The target was the DUF4939 domain-containing protein from Salvator merianae.

Target sequence: MRGCPEHAAGDHHPPMTSQEKPTPKLLLLPEKFDGSRDQLPAFLAQAQLYMQLRPEDFPSDHVKVAFLIGHLTGPAAKWAMPYLLQPSPLLANLNGFMQAMRETWGDPVQAETANRQVR

Starting minibinder sequence: PSRERLKDAAMEALELANRYADEPLDIDAFKAEVERKADELAERFSEEEVRRFREYMILIGEVAILPAQ

Computed backbone of the complex, before any changes:
């Protein structure tokens, strides 16, 4: 069942834009996270993608969490310091650490859902 | 207040790690700065606190500086 390419009337292929090439999209280090709540989902997604593209550099959750902390600045970096100084078991649990960030900086509705306010 | 001073020291070291990640410096230069800070902290903090500071700052520097190359 080969589809015949239909008559391409009205060639609406967009011309090459003068915007940035796709090269700088997600191949570089993530931008640092300073505690801006609207940026948290993008920060976490970019960091996870970066680590997935370089698996040999990220052999454990401990290294992955250290990478996240190394990309915090300002209020977010200050928030993370107690985890380093205890130390917290979240330093070896990437999903747990990311969840702690979501509970601190993320959508209040999502944080409430994750906590389940039940007696 | 010793907990607040340890937090301040960790912030200073993290700011150093962030700066080294933005510049083409090697990991040995960062480790030397961490050791210098650890020596300063040893005058005010226990050996265990200084050891934890050193271990965590070096790990963070390795993962933040190494990718920056």
């Amino acid at each position: 069942m080969r589809g015949c390419p239909e008559h391409a009337a009205g060639d609406h292929h967009p011309p090459m834009t003068s915007q940035e090439k796709p090269t700088p999209k997600l191949l570089l280090l993530p931008e640092k996270f300073d505690g801006s709540r609207d940026q948290l989902p993008a920060f976490l997604a970019q960091a996870q993608l970066y680590m997935q593209l370089r698996p040999e550099d990220f052999p454990s959750d401990h290294v992955k969490v250290a990478f996240l902390i190394g990309h915090l600045t300002g209020p977010a970096a200050k928030w993370a310091m107690p985890y380093l100084l205890q130390p917290s078991p979240l330093l070896a649990n990437l999903n747990g650490f990311m969840q702690a960030m979501r509970e601190t900086w993320g959508d209040p509705v999502q944080a409430e859902t994750a906590n389940r306010q039940v007696r | 207040p010793s907990r607040e001073r340890l937090k301040d020291a960790a912030m200073e070291a993290l700011e150093l790690a962030n700066r080294y990640a933005d510049e083409p410096l090697d990991i040995d230069a960062f480790k030397a700065e961490v050791e210098r800070k650890a020596d300063e902290l040893a005058e005010r903090f226990s050996e265990e606190e200084v050891r934890r500071f050193r271990e965590y700052m070096i790990l963070i520097g390795e993962v933040a500086i190494l990718p920056a190359q």

All structures and outcomes here were computed, and none was checked by experiment.

The first candidate had methionine in place of the binder's Leu14, and was probably as good a binder as the starting sequence. From helix 1, the leucine had rested against the target's Ala77 and Met81, while the methionine kept only Met81. One hydrophobic side chain apparently served about as well as the other, so the starting design remained the parent sequence.

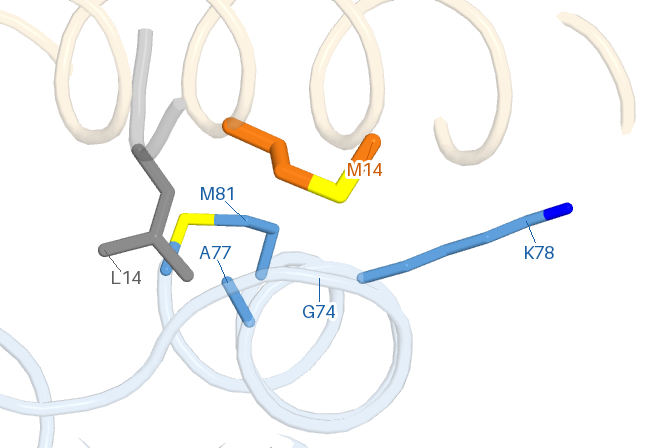
Methionine in place of Leu14 near target Ala77 and Met81, with the old binder laid onto the new pose; in the close-ups the old side chain is gray, the new one orange and the target's residues blue. The close-ups each come from a single predicted structure, whose polar contacts are dashed; some don't hold up in repeat predictions, and the text doesn't count them.

For aspartate in place of Pro67, near the end of the binder's helix 3, the prediction was that binding deteriorated. The proline had lain against the target's Leu29, whereas the variant could not be placed with confidence. A short, negatively charged side chain plausibly suited that nonpolar neighbor poorly. The proline stayed.

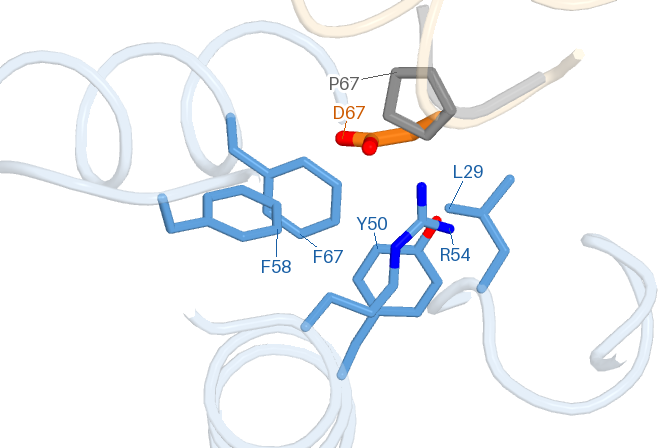
Aspartate in place of Pro67, with target Leu29, Tyr50, Arg54, Phe58 and Phe67.

Methionine in place of Ala10, together with glutamine in place of Asn18, gave a binder predicted to be more potent than the parent sequence. On helix 1, Ala10 had reached only the target's Met81, but the methionine extended to Leu84 and Leu85 as well. Gln18 kept the asparagine's contact with target Lys32 and its hydrogen bond to the backbone of Leu72, and added one to the backbone of Gly70. Elsewhere, the binder's Leu14 met target Gly70, and its Tyr56 touched target Ile69 and hydrogen-bonded to the backbone of Ala66. Longer reach could have helped at either substituted position, and both substitutions were carried forward.

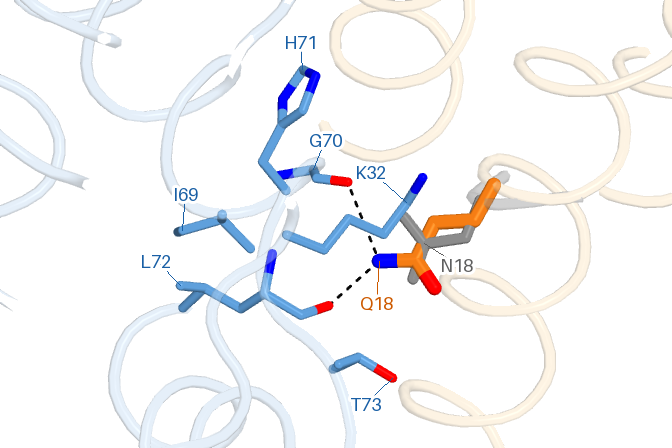
Glutamine in place of Asn18, with target Lys32 and the stretch from Ile69 to Thr73.

The model indicated that glutamine in place of Glu49 and alanine in place of Leu59, both on the binder's helix 3, greatly weakened the interface. Glu49 had made no lasting contact with the target, while Leu59 had sat against its His62 and Ala66. No reliable pose emerged. Losing the leucine's hydrophobic bulk seemed the likelier cause, though the lost charge could also have mattered. Neither substitution was kept.

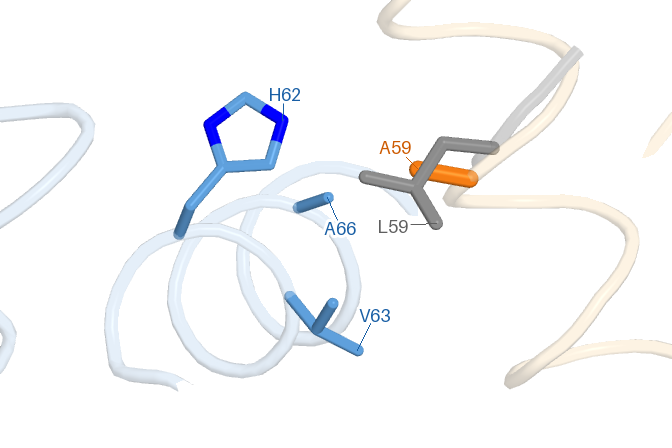
Alanine in place of Leu59, with target His62, Val63 and Ala66.

With isoleucine in place of Leu6, the binder was expected to engage the target about as well as the parent sequence did. Both side chains reached from early in helix 1 to the target's Leu85. Moving the branch point preserved size and hydrophobicity and seemed to matter little. Leu6 was retained.

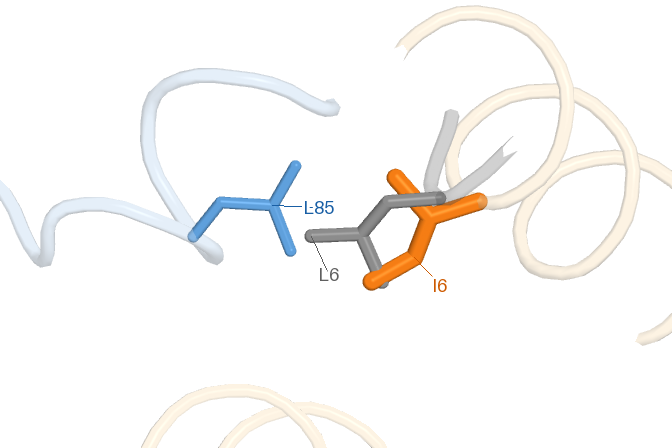
Isoleucine in place of Leu6, beside target Leu85.

The candidate with serine in place of that same Leu6 was probably a weaker binder than the parent sequence. Where leucine had covered the target's Leu85, serine offered only a small polar group, and the pose became uncertain. Read alongside the isoleucine result, this suggested that the position needed nonpolar bulk more than an exact shape. The serine was dropped.

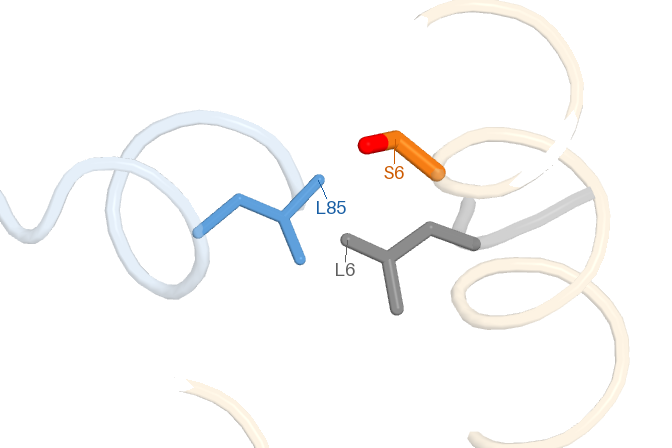
Serine in place of Leu6 beside target Leu85, with the variant laid onto the earlier design's pose.

For alanine in place of Met57, on the binder's helix 3, the computed result was that binding improved. The methionine had only grazed the target's Leu84, and the alanine made no persistent contact. The binder's Pro67 gained a contact with target Tyr50, but its Met10 lost Leu85, and its Tyr56 lost both packing and hydrogen bonding with Ala66. These contacts did not explain the gain. The candidate became the parent sequence.

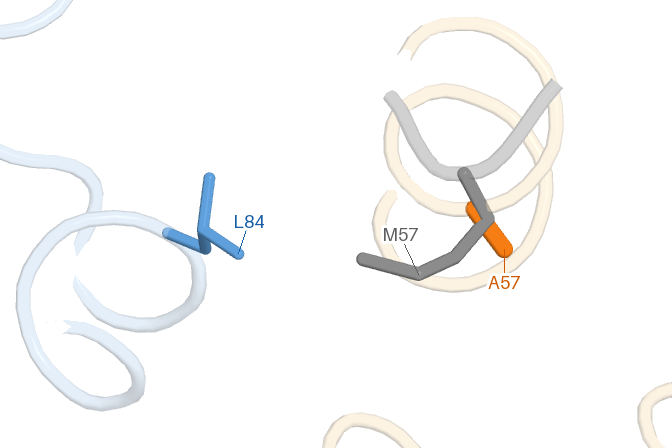
Alanine in place of Met57, near target Leu84.

Isoleucine in place of the binder's Val63 likely left it about as potent as the parent sequence. The valine, on helix 3, had nestled against the target's Ala66 and Phe67. The isoleucine kept Phe67 and exchanged Ala66 for the target's own Val63. This hydrophobic patch appeared to accept an extra carbon without rewarding it, and the valine stayed.

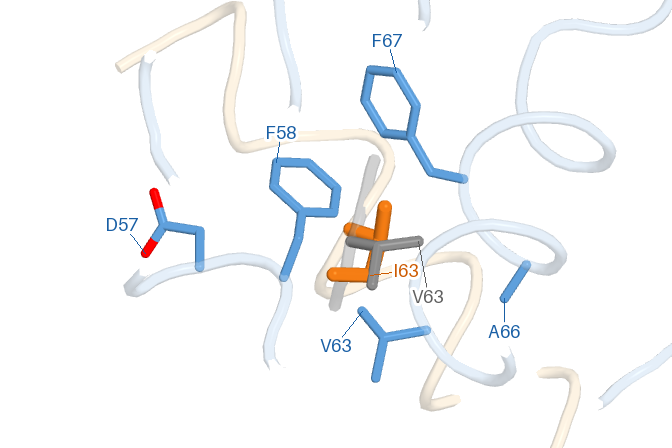
Isoleucine in place of the binder's Val63, with target Asp57, Phe58, Val63, Ala66 and Phe67.

According to the model, aspartate in place of Tyr56 and glutamate in place of Val63 severely weakened the binder's interface. The tyrosine had lain against the target's His62, Leu84 and Leu91, and the valine against Ala66 and Phe67. The variant had no dependable pose. Each substitution put a carboxylate at a largely nonpolar surface, where shedding water is costly, so either or both could have been responsible. Both were discarded.

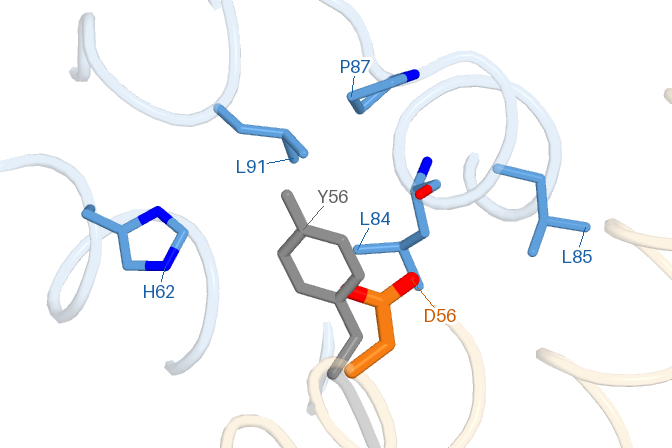
Aspartate in place of Tyr56 near target His62, Leu84, Leu85, Pro87 and Leu91, with the variant laid onto the earlier design's pose.

With threonine in place of Tyr56 and arginine in place of Pro67, the binder was predicted to engage the target about as well as before. The smaller threonine kept target Leu84 but gave up His62 and Leu91. At position 67, a backbone hydrogen bond to target Tyr50 replaced the proline's packing there; unlike proline, arginine has a backbone NH to donate. The binder's Met10 also regained target Leu85, and its Ile60 met Leu84. Gains and losses may have canceled, and the parent sequence was unchanged.

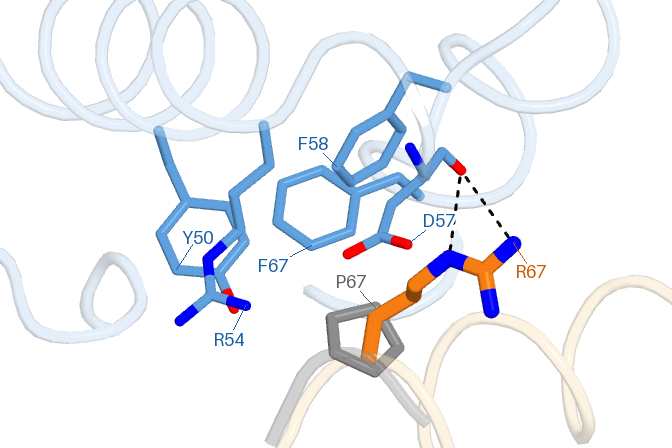
Arginine in place of Pro67, with target Tyr50, Arg54, Asp57, Phe58 and Phe67.

Compared with the parent sequence, the candidate with arginine in place of Tyr56 was probably the stronger binder. The arginine lost target His62 but still lay along Leu84 and Leu91, and it hydrogen-bonded to the backbone of Tyr83, Leu84 and Gln86. That stretch is where a target helix gives way to a loop, and such places tend to expose carbonyl oxygens. Arginine seemed well matched to it, with an aliphatic stem for the leucines and a guanidinium tip for the carbonyls. The binder's Met10, Arg52 and Ile60 also picked up target Leu85, Gln86 and Leu84, respectively. Arg56 was carried forward.

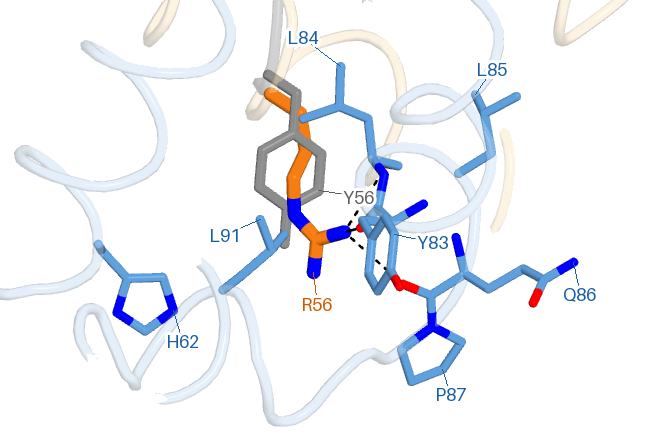
Arginine in place of Tyr56, with target His62, Tyr83 through Pro87, and Leu91.

When arginine in place of Pro67 was tried alone on this new parent sequence, predicted binding held steady. The proline had touched the target's Leu29 and Tyr50, whereas the arginine leaned on Phe58, and the binder's neighboring Leu66 lost target Asp57 and Phe58. This looked like an even trade. It also suggested that the earlier aspartate had suffered from its negative charge or short reach, since a long positive side chain was tolerated. The arginine was not adopted.

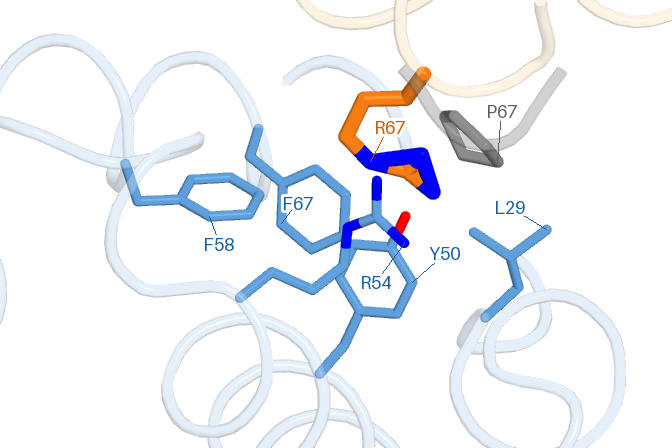
Arginine in place of Pro67, with target Leu29, Tyr50, Arg54, Phe58 and Phe67.

Isoleucine in place of Met11, combined with alanine in place of Arg52, was expected to make the binder far less potent than the parent sequence. On helix 1, the shorter isoleucine kept the target's Lys78 and Met81 but lost Ala77. On helix 3, Arg52 had spanned target Leu85, Gln86 and Pro87, and the alanine held none of them. The binder's Arg56 also lost its hydrogen bonds to Tyr83 and Gln86, and its Leu66 left target Phe58. Arg52 may have helped to seat Arg56, although the two substitutions were not tested separately. Neither was kept.

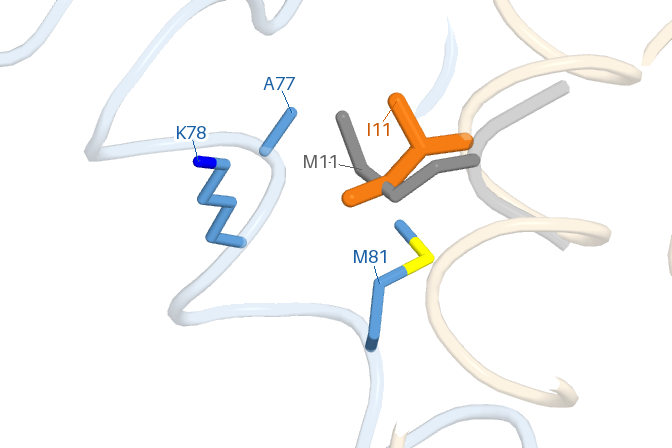
Isoleucine in place of Met11, with target Ala77, Lys78 and Met81.

In the model, valine in place of Ile60 and alanine in place of Pro67 strengthened the binder's interface. Ile60 had been touching only the target's Leu84, while the smaller valine also reached Ala66 and Ile69. Ala67 gave up target Leu29, kept Tyr50, and added packing with Phe67 and a backbone hydrogen bond to Tyr50. The binder's Asp22 formed a salt bridge with target Lys32, while its Leu66 lost Asp57 and Phe58. The smaller side chains may have let helix 3 settle more snugly, but neither could be credited alone. Both entered the parent sequence.

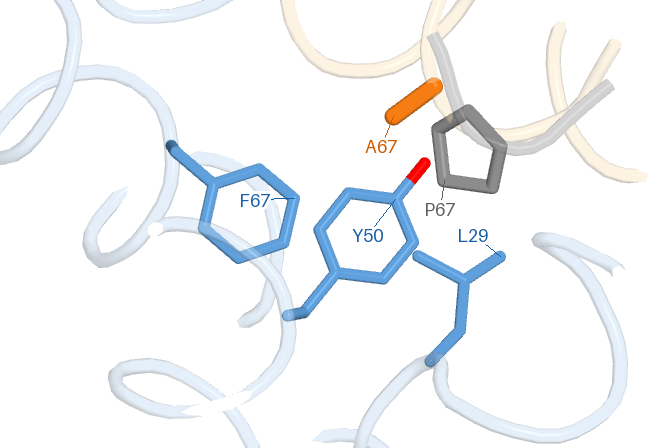
Alanine in place of Pro67 near target Leu29, Tyr50 and Phe67, with the old binder laid onto the new pose.

With leucine in place of both Met11 and Gln18, the binder was predicted to engage the target far worse than the parent sequence did, and no trustworthy pose was found. Met11 had lain across the target's Ala77, Lys78 and Met81, where a branched side chain might fit less easily. Gln18 had hydrogen-bonded to the backbone of target Gly70 and Leu72, which a leucine side chain cannot do. Either change could have contributed, and both were set aside.

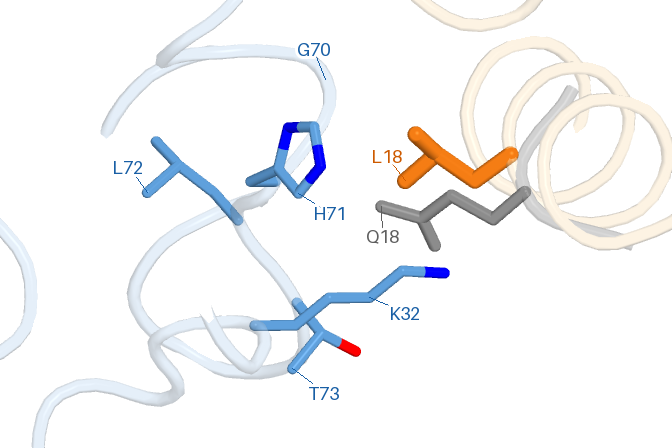
Leucine in place of Gln18, with target Lys32 and Gly70 through Thr73.

The candidate with glutamate in place of Lys7, on the binder's helix 1, was probably as good a binder as the parent sequence. Both side chains brushed the target's Met81 and Leu85. Since reversing the charge made so little difference, the contact presumably came from the aliphatic part of the side chain. Lys7 stayed.

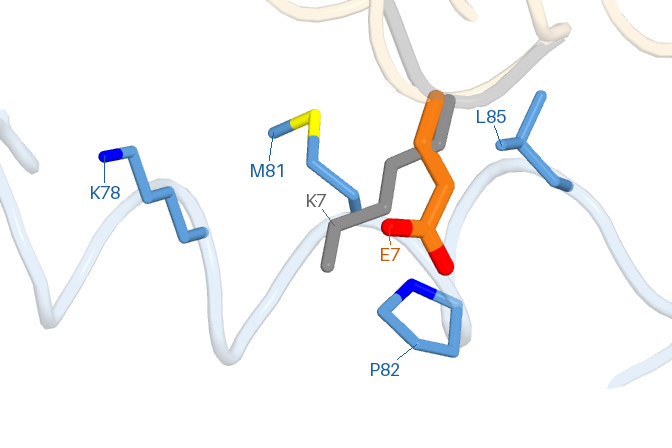
Glutamate in place of Lys7, with target Lys78, Met81, Pro82 and Leu85.

For glutamine in place of Pro24, in a loop of the binder, the prediction was that binding improved. The proline had made no sustained contact, and the glutamine only skimmed the target's Lys25. So faint a contact hardly explained the result, though releasing the proline's backbone constraint might have helped the loop. The substitution was kept.

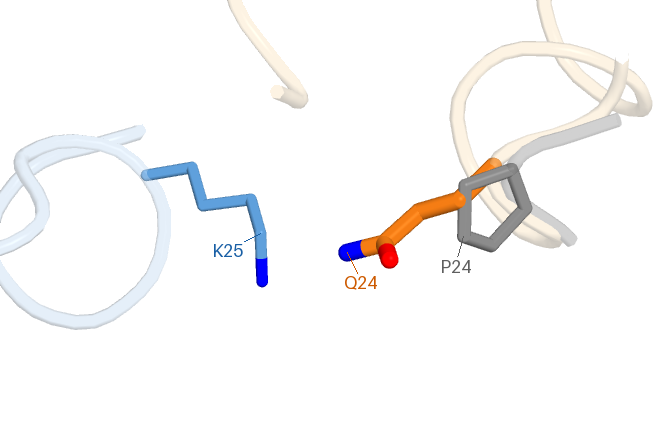
Glutamine in place of Pro24, near target Lys25.

That candidate was the best design of the run, with a confidently modeled interface and predicted binding far better than at the start. It carried Met10, Gln18, Gln24, Arg56, Ala57, Val60 and Ala67.

Final sequence: PSRERLKDAMMEALELAQRYADEQLDIDAFKAEVERKADELAERFSEEEVRRFRERAILVGEVAILAAQ

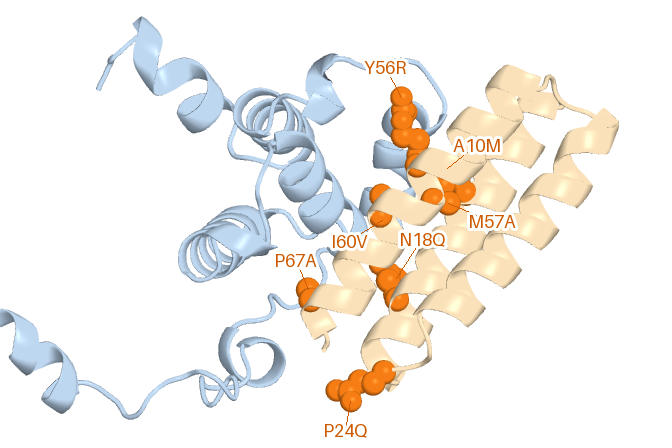
The whole final complex, with the target in pale blue, the binder in pale orange and the side chains that differ from the start as orange spheres.

Taken together, the predictions favored a binder that covered the target's hydrophobic helical surface with helices 1 and 3 and hydrogen-bonded to the backbone around it. On helix 1, that meant leucine or isoleucine at position 6 and methionines at 10 and 11, together covering the target from Ala77 to Leu85. Position 14 accepted leucine or methionine, and position 7 either charge. Gln18 supplied hydrogen bonds to target Gly70 and Leu72, with Asp22 pairing with target Lys32. On helix 3, the clearest single preference was arginine at 56, bonding to the target backbone at Tyr83, Leu84 and Gln86, with Arg52 alongside. Leu59, Val60 and valine or isoleucine at 63 covered the patch around target Ala66 and Phe67, and Ala67 met target Tyr50. Alanine at 57 and glutamine at 24 were also favored, for reasons the contacts left unclear.

The predictions argued against serine at binder position 6 and aspartate at 67. On the less specific evidence of paired substitutions, they also argued against acidic residues at 56 and 63, branched replacements for Met11, a nonpolar residue at 18, and trimming Arg52 or Leu59 to alanine.